Design review: an 80-residue minibinder against a bacterial UspA domain-containing protein

The target is a UspA domain-containing protein from bacteria; the sequence used may be one domain of it.

Target sequence: MGFPSNWLIATNGSKYASEAVKHAGLLSSLLNNKPTVTILVVADNKESEDTAKGIVEMAKFLFETNSGPEMDPELAVEIGEPGKTIIKTAEKLGCDQIFIGGADFKWDINDGKPGGISNYIIDKFNGVITVVK
Starting binder sequence: QNVVIIVKPDGPEDIKEVISKVPKLAKDDDWVQVFVKTPGGQSFYFAFKNKDEPYIGASANEEFSELFEAFAKEFLKELQ

Computed backbone of the complex, before any changes:
Amino acid sequence: MGFPSNWLIATNGSKYASEAVKHAGLLSSLLNNKPTVTILVVADNKESEDTAKGIVEMAKFLFETNSGPEMDPELAVEIGEPGKTIIKTAEKLGCDQIFIGGADFKWDINDGKPGGISNYIIDKFNGVITVVK
Amino acid sequence: QNVVIIVKPDGPEDIKEVISKVPKLAKDDDWVQVFVKTPGGQSFYFAFKNKDEPYIGASANEEFSELFEAFAKEFLKELQ
């Protein structure tokens, strides 16, 4: 089994989500075999879709600033509930790693209690999950 | 900045590539934490602040076991 090669970076433009984007960029720069990368923003509704497009463009810039020019991430904006939409998108694209910000991440992920979006993703996604907080 | 990586491997060898790349991202004051969740329901926890200061432990609900020792050996080998 090799290093994850098909990445989803989920962001909402927040501080911690932006750190996750930077981290993924830096990690990609260290790899000889470059991954396929998709950056995803989930909009709550159609009215916020234009804002989400702005967020994803900023995330692309932030990623490329850290990865260098040879990466060409795909950009996606989807409408829906963030946790479910992130999982659905990762499955549709065949992603083997998800990067997320951990503003709501709780240290003890074994307590079984509902957490934020990051705890939902950790529970439901069968690949590698990287949380930056 | 803290980085937490959750992996769900079938065995110790499956984490080699993750562990070998993770120390390169650690800075002097940053922590990198790797949580291993196995299909058998075991959870293991490895952490380091920089390449030279590894910390190895289990979650509060797990005990040291033969499987944990195998993961720990692989983790330490990749830090050489």
């Amino acid at each position: 089994m090799g290093f994850p090669s098909n990445w989803l970076i989920a962001t909402n433009g927040s501080k911690y989500a932006s750190e996750a984007v930077k981290h993924a960029g830096l990690l990609s720069s260290l790899l000889n075999n470059k991954p396929t990368v998709t950056i995803l923003v989930v909009a709550d509704n159609k009215e916020s879709e234009d804002t989400a497009k702005g967020i994803v463009e900023m995330a692309k810039f932030l990623f490329e600033t850290n990865s260098g020019p040879e990466m060409d991430p795909e950009l996606a904006v989807e409408i829906g509930e963030p946790g479910k939409t992130i999982i659905k998108t990762a499955e549709k694209l065949g992603c083997d790693q998800i990067f997320i910000g951990g503003a709501d991440f709780k240290w003890d992920i074994n307590d079984g209690k509902p957490g934020g979006i990051s705890n939902y993703i950790i529970d439901k996604f069968n690949g590698v999950i990287t949380v930056v907080k | 900045q803290n980085v937490v990586i959750i992996v769900k491997p079938d065995g110790p060898e499956d984490i080699k590539e993750v562990i070998s790349k993770v120390p390169k991202l650690a800075k002097d004051d940053d922590w990198v934490q790797v949580f291993v969740k196995t299909p058998g329901g075991q959870s293991f926890y490895f952490a380091f602040k920089n390449k030279d200061e590894p910390y190895i432990g289990a979650s509060a609900n797990e005990e040291f076991s033969e499987l944990f020792e195998a993961f720990a050996k692989e983790f330490l080998k990749e830090l050489q």

Every structure and every outcome described here was computed, and nothing was measured in a laboratory.

1. The first variant made three changes to the starting design, which served as the first reference: arginine in place of Lys8, isoleucine in place of Leu25 and leucine in place of Tyr45. Lys8, in the loop after the binder's first strand, used its side chain to hydrogen-bond to the backbone of target Ile122 and Phe125, and lay against Asn126. Leu25, on the first helix, sat among target His23, Leu26, Leu27 and Leu30. Tyr45, on the third strand, stacked against target Trp107. Carrying these three changes, the complex with the target was predicted to be less stable than the reference, so the starting design was kept. The model gave no dependable placement for the new side chains. Losing the aromatic ring at 45, opposite a tryptophan, may have contributed, but the three changes were not separated.

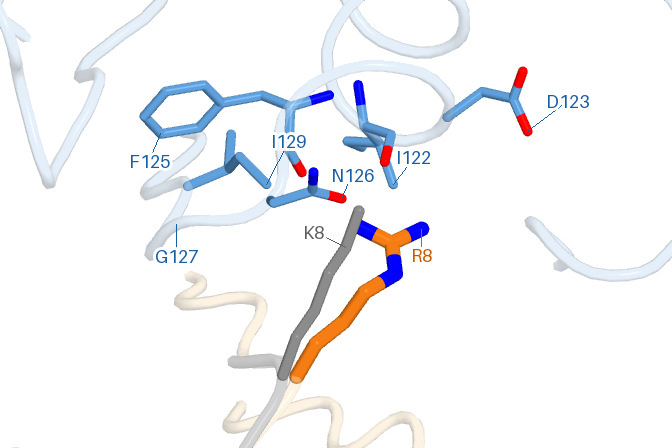
Arginine in place of binder Lys8, laid onto the earlier design's pose, with the old side chain gray, the new one orange and target residues Ile122, Asp123, Phe125, Asn126, Gly127 and Ile129 blue. These views use one predicted model apiece and draw its polar contacts as dashes; the text goes by what most predictions agree on, which may be fewer bonds.

2. The next variant put histidine in place of Gln1, proline in place of Asp14 and proline in place of Ser43. Gln1, at the binder's start, rested on target Val132. Asp14, on the first helix, touched target Met1, and Ser43, on the third strand, had no lasting contact with the target. Benchmarked against the reference, this variant was predicted to rank lower for binding, and none of its changes was carried forward. Its new contacts could not be placed reliably. Proline fits poorly into regular helices and strands, and two were introduced at once, which is a likely but unproven reason.

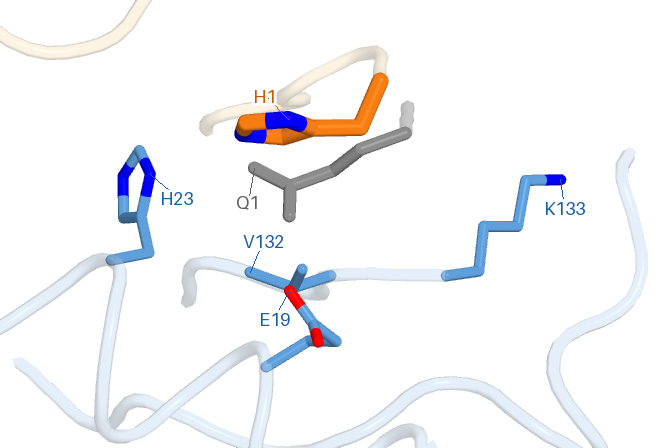
Histidine in place of binder Gln1, laid onto the earlier design's pose, near target Glu19, His23, Val132 and Lys133.

3. This variant had a single change, isoleucine in place of Val18. Val18 lay on the first helix, with its side chain against target Phe3. With isoleucine in place, the binder was predicted to outperform the reference, and it became the new reference. Ile18 kept the contact with Phe3 and added one with target Val128. The likely reason is size: one more carbon gives a nonpolar side chain more surface to bury against nonpolar neighbors.

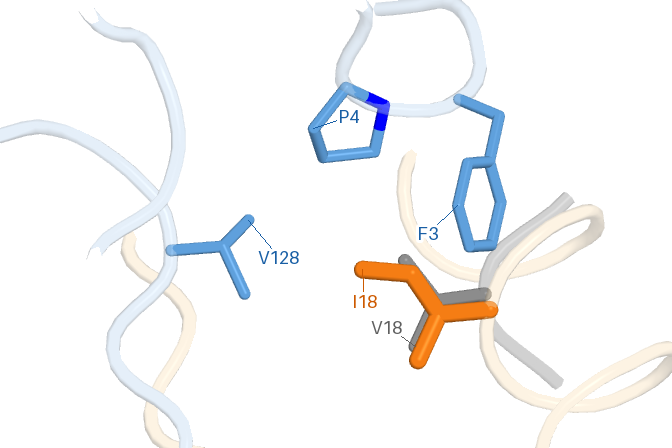
Isoleucine in place of binder Val18, near target Phe3, Pro4 and Val128.

4. Two changes on the first helix followed: glutamate in place of Asp14 and glutamine in place of Lys21. In the reference, the Asp14 side chain hydrogen-bonded to the backbone of target Met1 and also lay against that residue. Lys21 lay along target Phe3 and Leu31. Carrying both changes, the complex was predicted to be far less stable than the reference, which was retained. Neither new side chain had a trustworthy position. Glutamate keeps the negative charge of aspartate but is longer, so it may not have suited the same spot by Met1; how much the change at 21 mattered cannot be told.

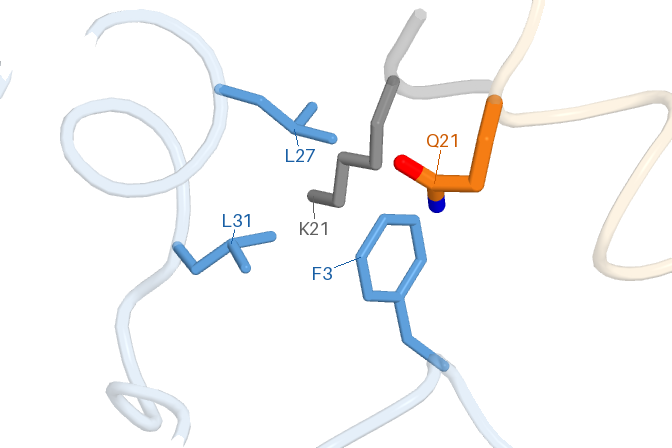
Glutamine in place of binder Lys21, laid onto the earlier design's pose, near target Phe3, Leu27 and Leu31.

5. Here arginine took the place of Lys21, leucine that of Phe35 and tryptophan that of Tyr45. Lys21 still lay on target Phe3 and Leu31. Phe35, on the second strand, came only lightly against target Ile109, while Tyr45 rested on target Trp107 and Ile109. Benchmarked against the reference, the variant was predicted to rank lower for binding, and the reference was unchanged. The model did not settle where the three new side chains would sit. Leucine removes an aromatic ring at 35, a plausible cost, though the other two changes could equally be responsible.

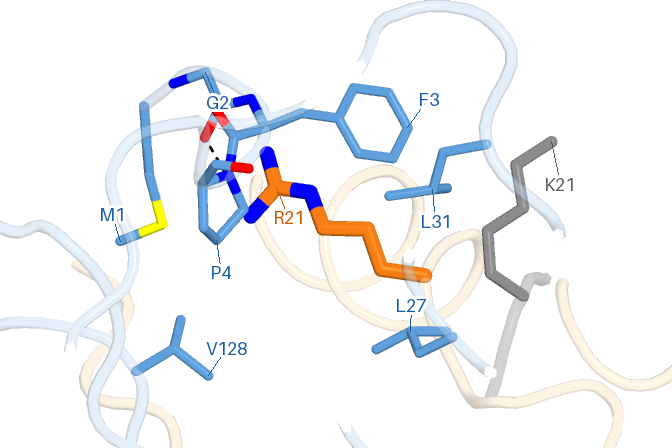
Arginine in place of binder Lys21, near target Met1, Gly2, Phe3, Pro4, Leu27, Leu31 and Val128.

6. This variant combined alanine in place of Leu25 with glutamate in place of Gly57. Leu25 packed among target Leu26, Leu27 and Leu30. Gly57, on the binder's fourth strand, had no steady contact with the target. With both changes in place, the binder was predicted to outperform the reference by a wide margin, and both were carried forward. Ala25 still touched Leu26 and Leu27, and its backbone now hydrogen-bonded to target His23. Elsewhere, Val4 gained contact with target Lys133 and Val22 with target Phe3. The smaller side chain at 25 may have let the helix settle better against the target, but Glu57, which still touched nothing there, may also have played a part.

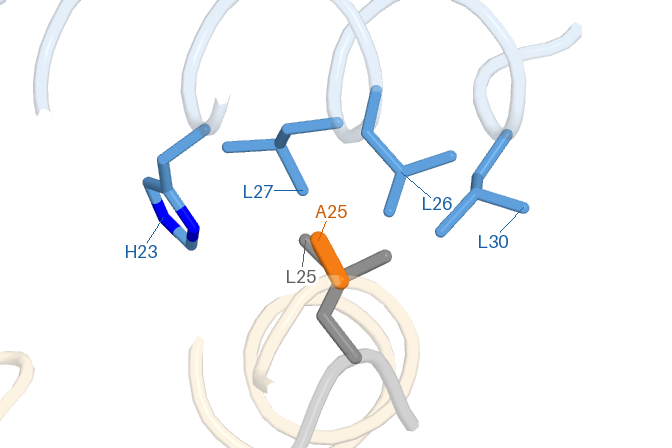
Alanine in place of binder Leu25, near target His23, Leu26, Leu27 and Leu30.

7. The single change was proline in place of Gln1, which in the new reference brushed target Glu19, Val132 and Lys133. Carrying proline at this position, the complex was predicted to be far less stable than the reference, so Gln1 was kept. Pro1 rested on Val132, and binder Lys37 gained a salt bridge with target Asp123, but the backbone hydrogen bond from Ala25 to His23 disappeared. Proline lacks glutamine's polar side chain, which may matter beside the charged Glu19 and Lys133.

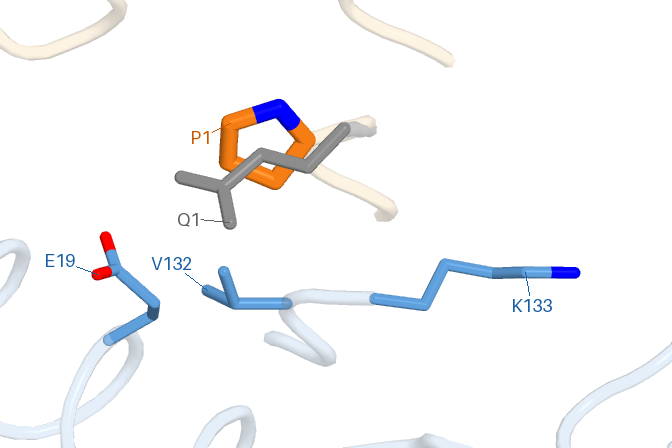
Proline in place of binder Gln1, near target Glu19, Val132 and Lys133.

8. Two changes on strands came next: valine in place of Ile5 and isoleucine in place of Phe35. Ile5, on the first strand, lightly touched target Val128, Ile129 and Thr130, and Phe35 packed against target Trp107. Benchmarked against the reference, the variant was predicted to rank far lower for binding, and neither change was kept. Both new residues touched the same target residues as before, while Val4 lost its contact with Lys133. Isoleucine cannot offer Trp107 an aromatic ring, which may explain part of the drop, though the pair was not split.

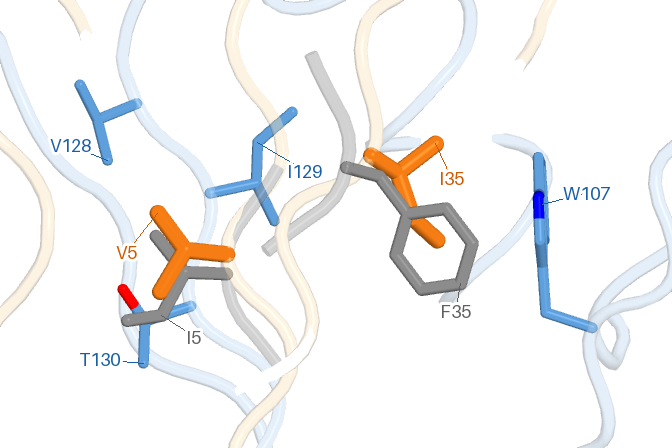
Valine in place of binder Ile5 and isoleucine in place of binder Phe35, near target Trp107, Val128, Ile129 and Thr130.

9. Glutamate in place of Lys21 was the only change. Lys21 packed on target Phe3 and Leu31. With glutamate in place, the binder was predicted to underperform the reference by a wide margin, and Lys21 was retained. The position of Glu21 could not be modelled with confidence. The change reverses the charge, but without dependable contacts to compare, the size of the drop remains unexplained.

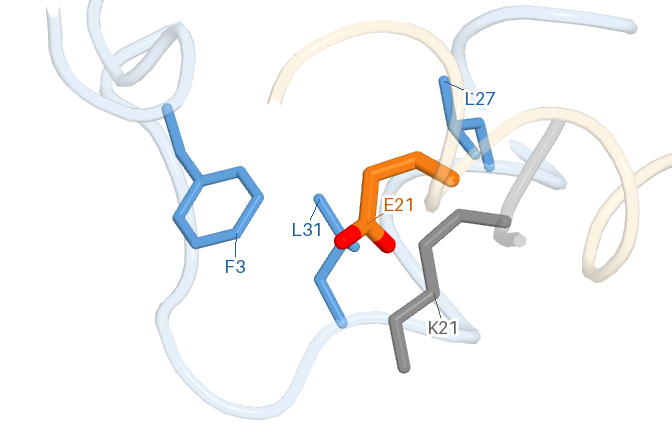
Glutamate in place of binder Lys21, near target Phe3, Leu27 and Leu31.

10. This variant carried arginine in place of Lys8, proline in place of Ala25 and valine in place of Ala26. The Lys8 side chain hydrogen-bonded to the backbone of target Ile122 and Phe125 and lay by Asn126. Ala25 touched Leu26 and Leu27, with its backbone bonded to His23; Ala26, in the loop after the helix, only grazed His23. Carrying all three, the complex was predicted to be far less stable than the reference, which stood. No new contact could be assigned with confidence. Proline is a poor fit within a helix, a probable contributor, though its effect was not isolated.

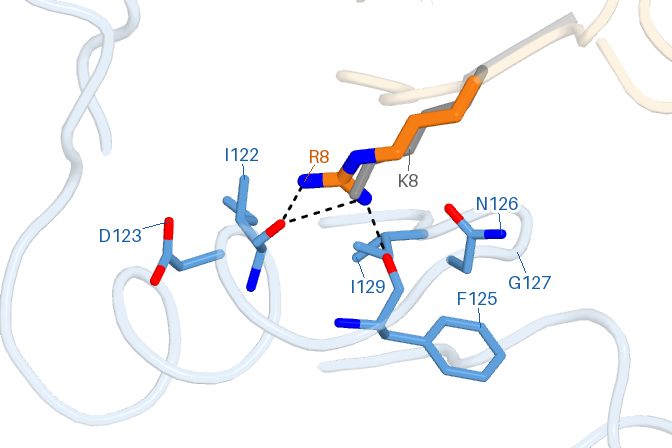
Arginine in place of binder Lys8, near target Ile122, Asp123, Phe125, Asn126, Gly127 and Ile129.

11. Three changes were combined: aspartate in place of Asn2, valine in place of Ile5 and glutamate in place of Lys21. Asn2, on the first strand, paired backbone to backbone with target Lys133 and packed on it. Ile5 lightly touched Val128, Ile129 and Thr130, and Lys21 lay on Phe3 and Leu31. Benchmarked against the reference, this variant was predicted to rank higher for binding, and all three changes were carried forward. Each new residue kept its predecessor's contacts. The Glu17 side chain gained a hydrogen bond to the backbone of Phe3, while Ala25 lost its bond to His23. A negative Asp2 beside the positive Lys133 may have helped; since glutamate at 21 had fared badly alone, its effect seems to depend on its companions.

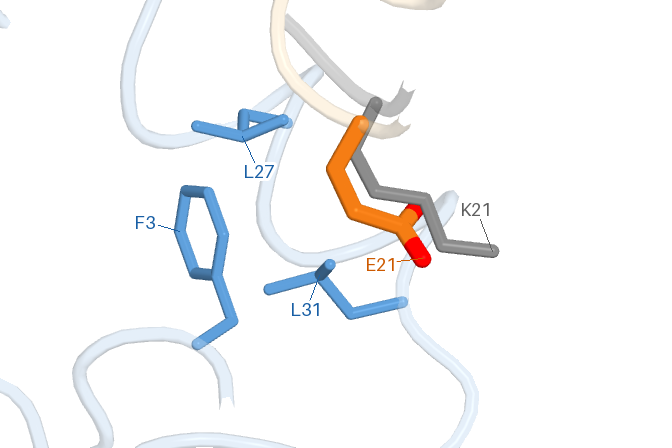
Glutamate in place of binder Lys21, near target Phe3, Leu27 and Leu31.

12. Isoleucine in place of Phe35 was paired with leucine in place of Lys37. Both original residues, on the second strand, packed against target Trp107. With these changes in place, the binder was predicted to underperform the reference, so Phe35 and Lys37 remained. Both replacements still touched Trp107. Loss of the aromatic ring at 35 is again a reasonable suspect, but the loss of charge at 37 was not tested separately.

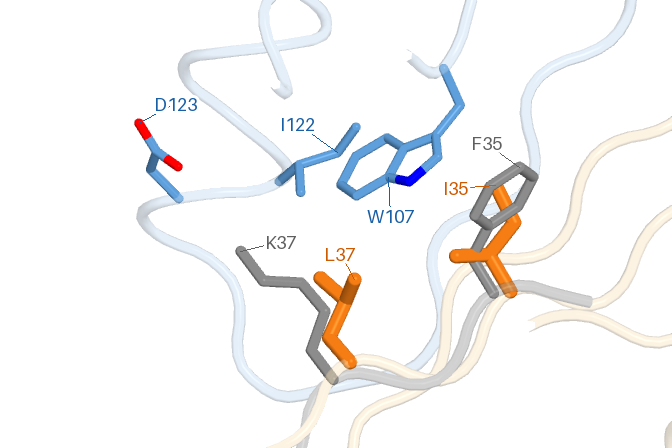
Leucine in place of binder Lys37 and isoleucine in place of binder Phe35, near target Trp107, Ile122 and Asp123.

13. Proline in place of Gln1 was joined by leucine in place of Ala26. Gln1 rested on target Val132, and Ala26 had no steady contact. Carrying both, the complex was predicted to be less stable than the reference, and neither change was kept. Pro1 touched Val132, Leu26 reached His23, and Val3 gained contact with Val132, but Lys37 let go of Trp107. The added nonpolar contacts evidently did not compensate in the prediction; losing glutamine's polar group may be one reason.

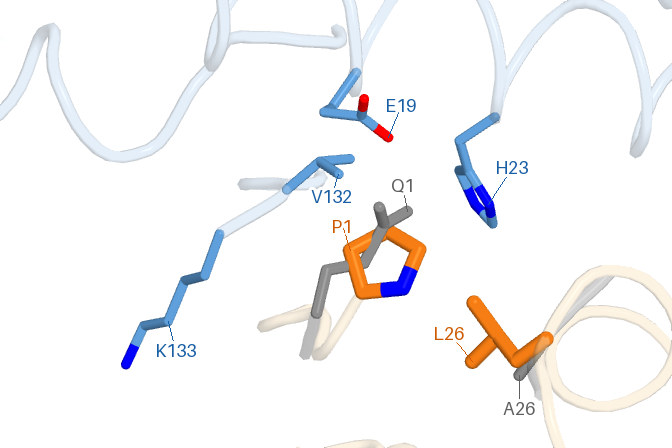
Proline in place of binder Gln1 and leucine in place of binder Ala26, near target Glu19, His23, Val132 and Lys133.

14. This variant had threonine in place of Ile6, arginine in place of Lys8 and alanine in place of Lys24. Ile6, on the first strand, packed on target Ile122 and Ile129 and paired with Ile129 through its backbone. The Lys8 side chain hydrogen-bonded to the backbone of Ile122 and Phe125, and Lys24, on the helix, just reached Leu30. Benchmarked against the reference, the variant was predicted to rank far lower for binding, and the reference was kept. The new side chains had no reliable placement. Threonine is smaller and more polar than isoleucine, so it probably suits two isoleucines less well, though the three effects remain mixed.

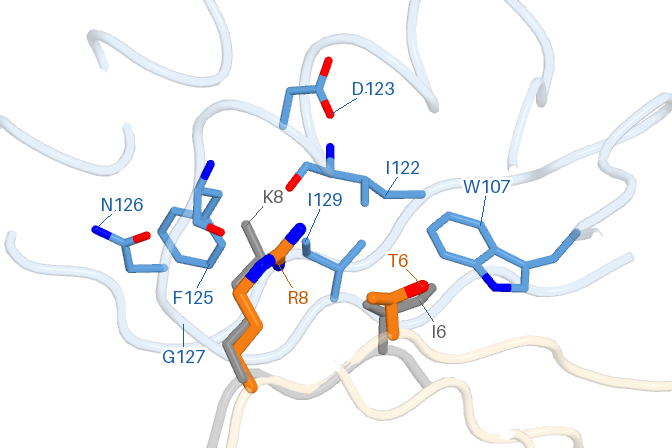
Threonine in place of binder Ile6 and arginine in place of binder Lys8, laid onto the earlier design's pose, near target Trp107, Ile122, Asp123, Phe125, Asn126, Gly127 and Ile129.

15. Leucine in place of Phe44 was tested alone. Phe44, on the third strand, made only a light contact with target Ile109. With leucine in place, the binder was predicted to underperform the reference by a wide margin, and Phe44 was retained. Leu44 touched Ile109 just as lightly, and Ile18 even gained contact with target Pro4. These contacts do not explain so large a drop; the lost aromatic ring may matter within the binder itself.

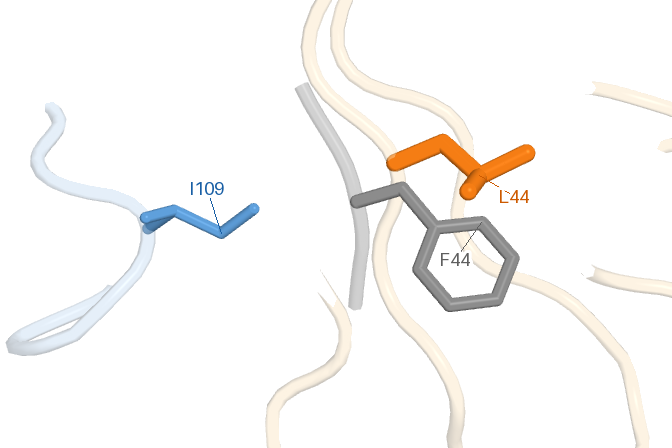
Leucine in place of binder Phe44, near target Ile109.

16. The last variant put glycine in place of Asp52, a loop residue with no steady contact with the target. Carrying glycine, the complex was predicted to be less stable than the reference, so Asp52 stayed. Gly52 did not touch the target either, so the interface offers no explanation. Glycine is more flexible and uncharged, and either property might have unsettled the loop.

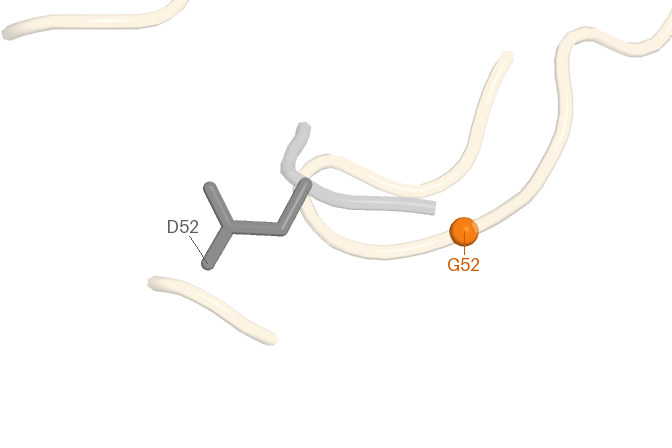
Glycine in place of binder Asp52, with the old binder laid onto the new pose and no target residue close enough to be drawn.

The best design overall was therefore the variant from paragraph 11, predicted to rank far above the starting design. It differs from the start by Asp2, Val5, Ile18, Glu21, Ala25 and Glu57.

Final binder sequence: QDVVVIVKPDGPEDIKEIISEVPKAAKDDDWVQVFVKTPGGQSFYFAFKNKDEPYIEASANEEFSELFEAFAKEFLKELQ

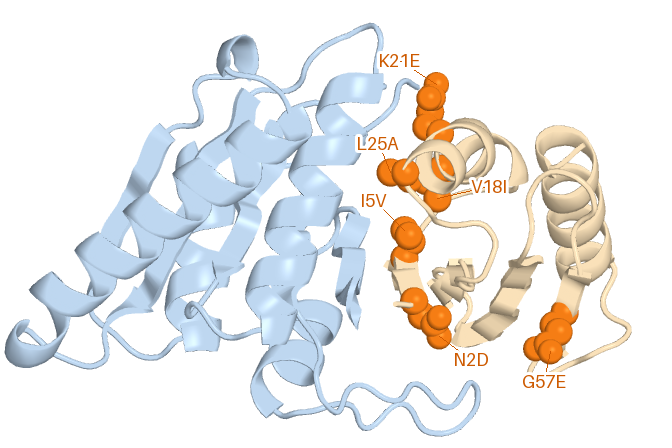
The whole final complex, with the target pale blue, the binder pale orange and the side chains that differ from the start shown as orange spheres.

What this target wants from a binder, as far as the predictions go, is a first strand that pairs with target residues 129 to 133 through its backbone at positions 2, 4 and 6. They favor nonpolar side chains at 4 and 6, and accept aspartate at 2 beside Lys133. Glutamine is the safer choice at 1, since proline lost ground both alone and in company. Lysine is favored at 8, where arginine never appeared in a successful variant, though it was never tried alone.

On the first helix, the clearest single lesson is isoleucine at 18, against Phe3 and Val128. Small alanine at 25 is favored near the target's leucines, with the reservation that it arrived together with Glu57. Aspartate is best left at 14. Position 21 depends on context: glutamate failed alone but succeeded alongside Asp2 and Val5.

Facing Trp107 and Ile109, the predictions favor keeping Phe35, Lys37 and Tyr45, although their replacements were tested only in combination. Phe44 deserves firmer protection, because changing it alone was costly. The things to avoid are proline in the helix, loss of aromatic rings on the second and third strands, and the assumption that residues away from the target, such as Asp52, can be changed freely.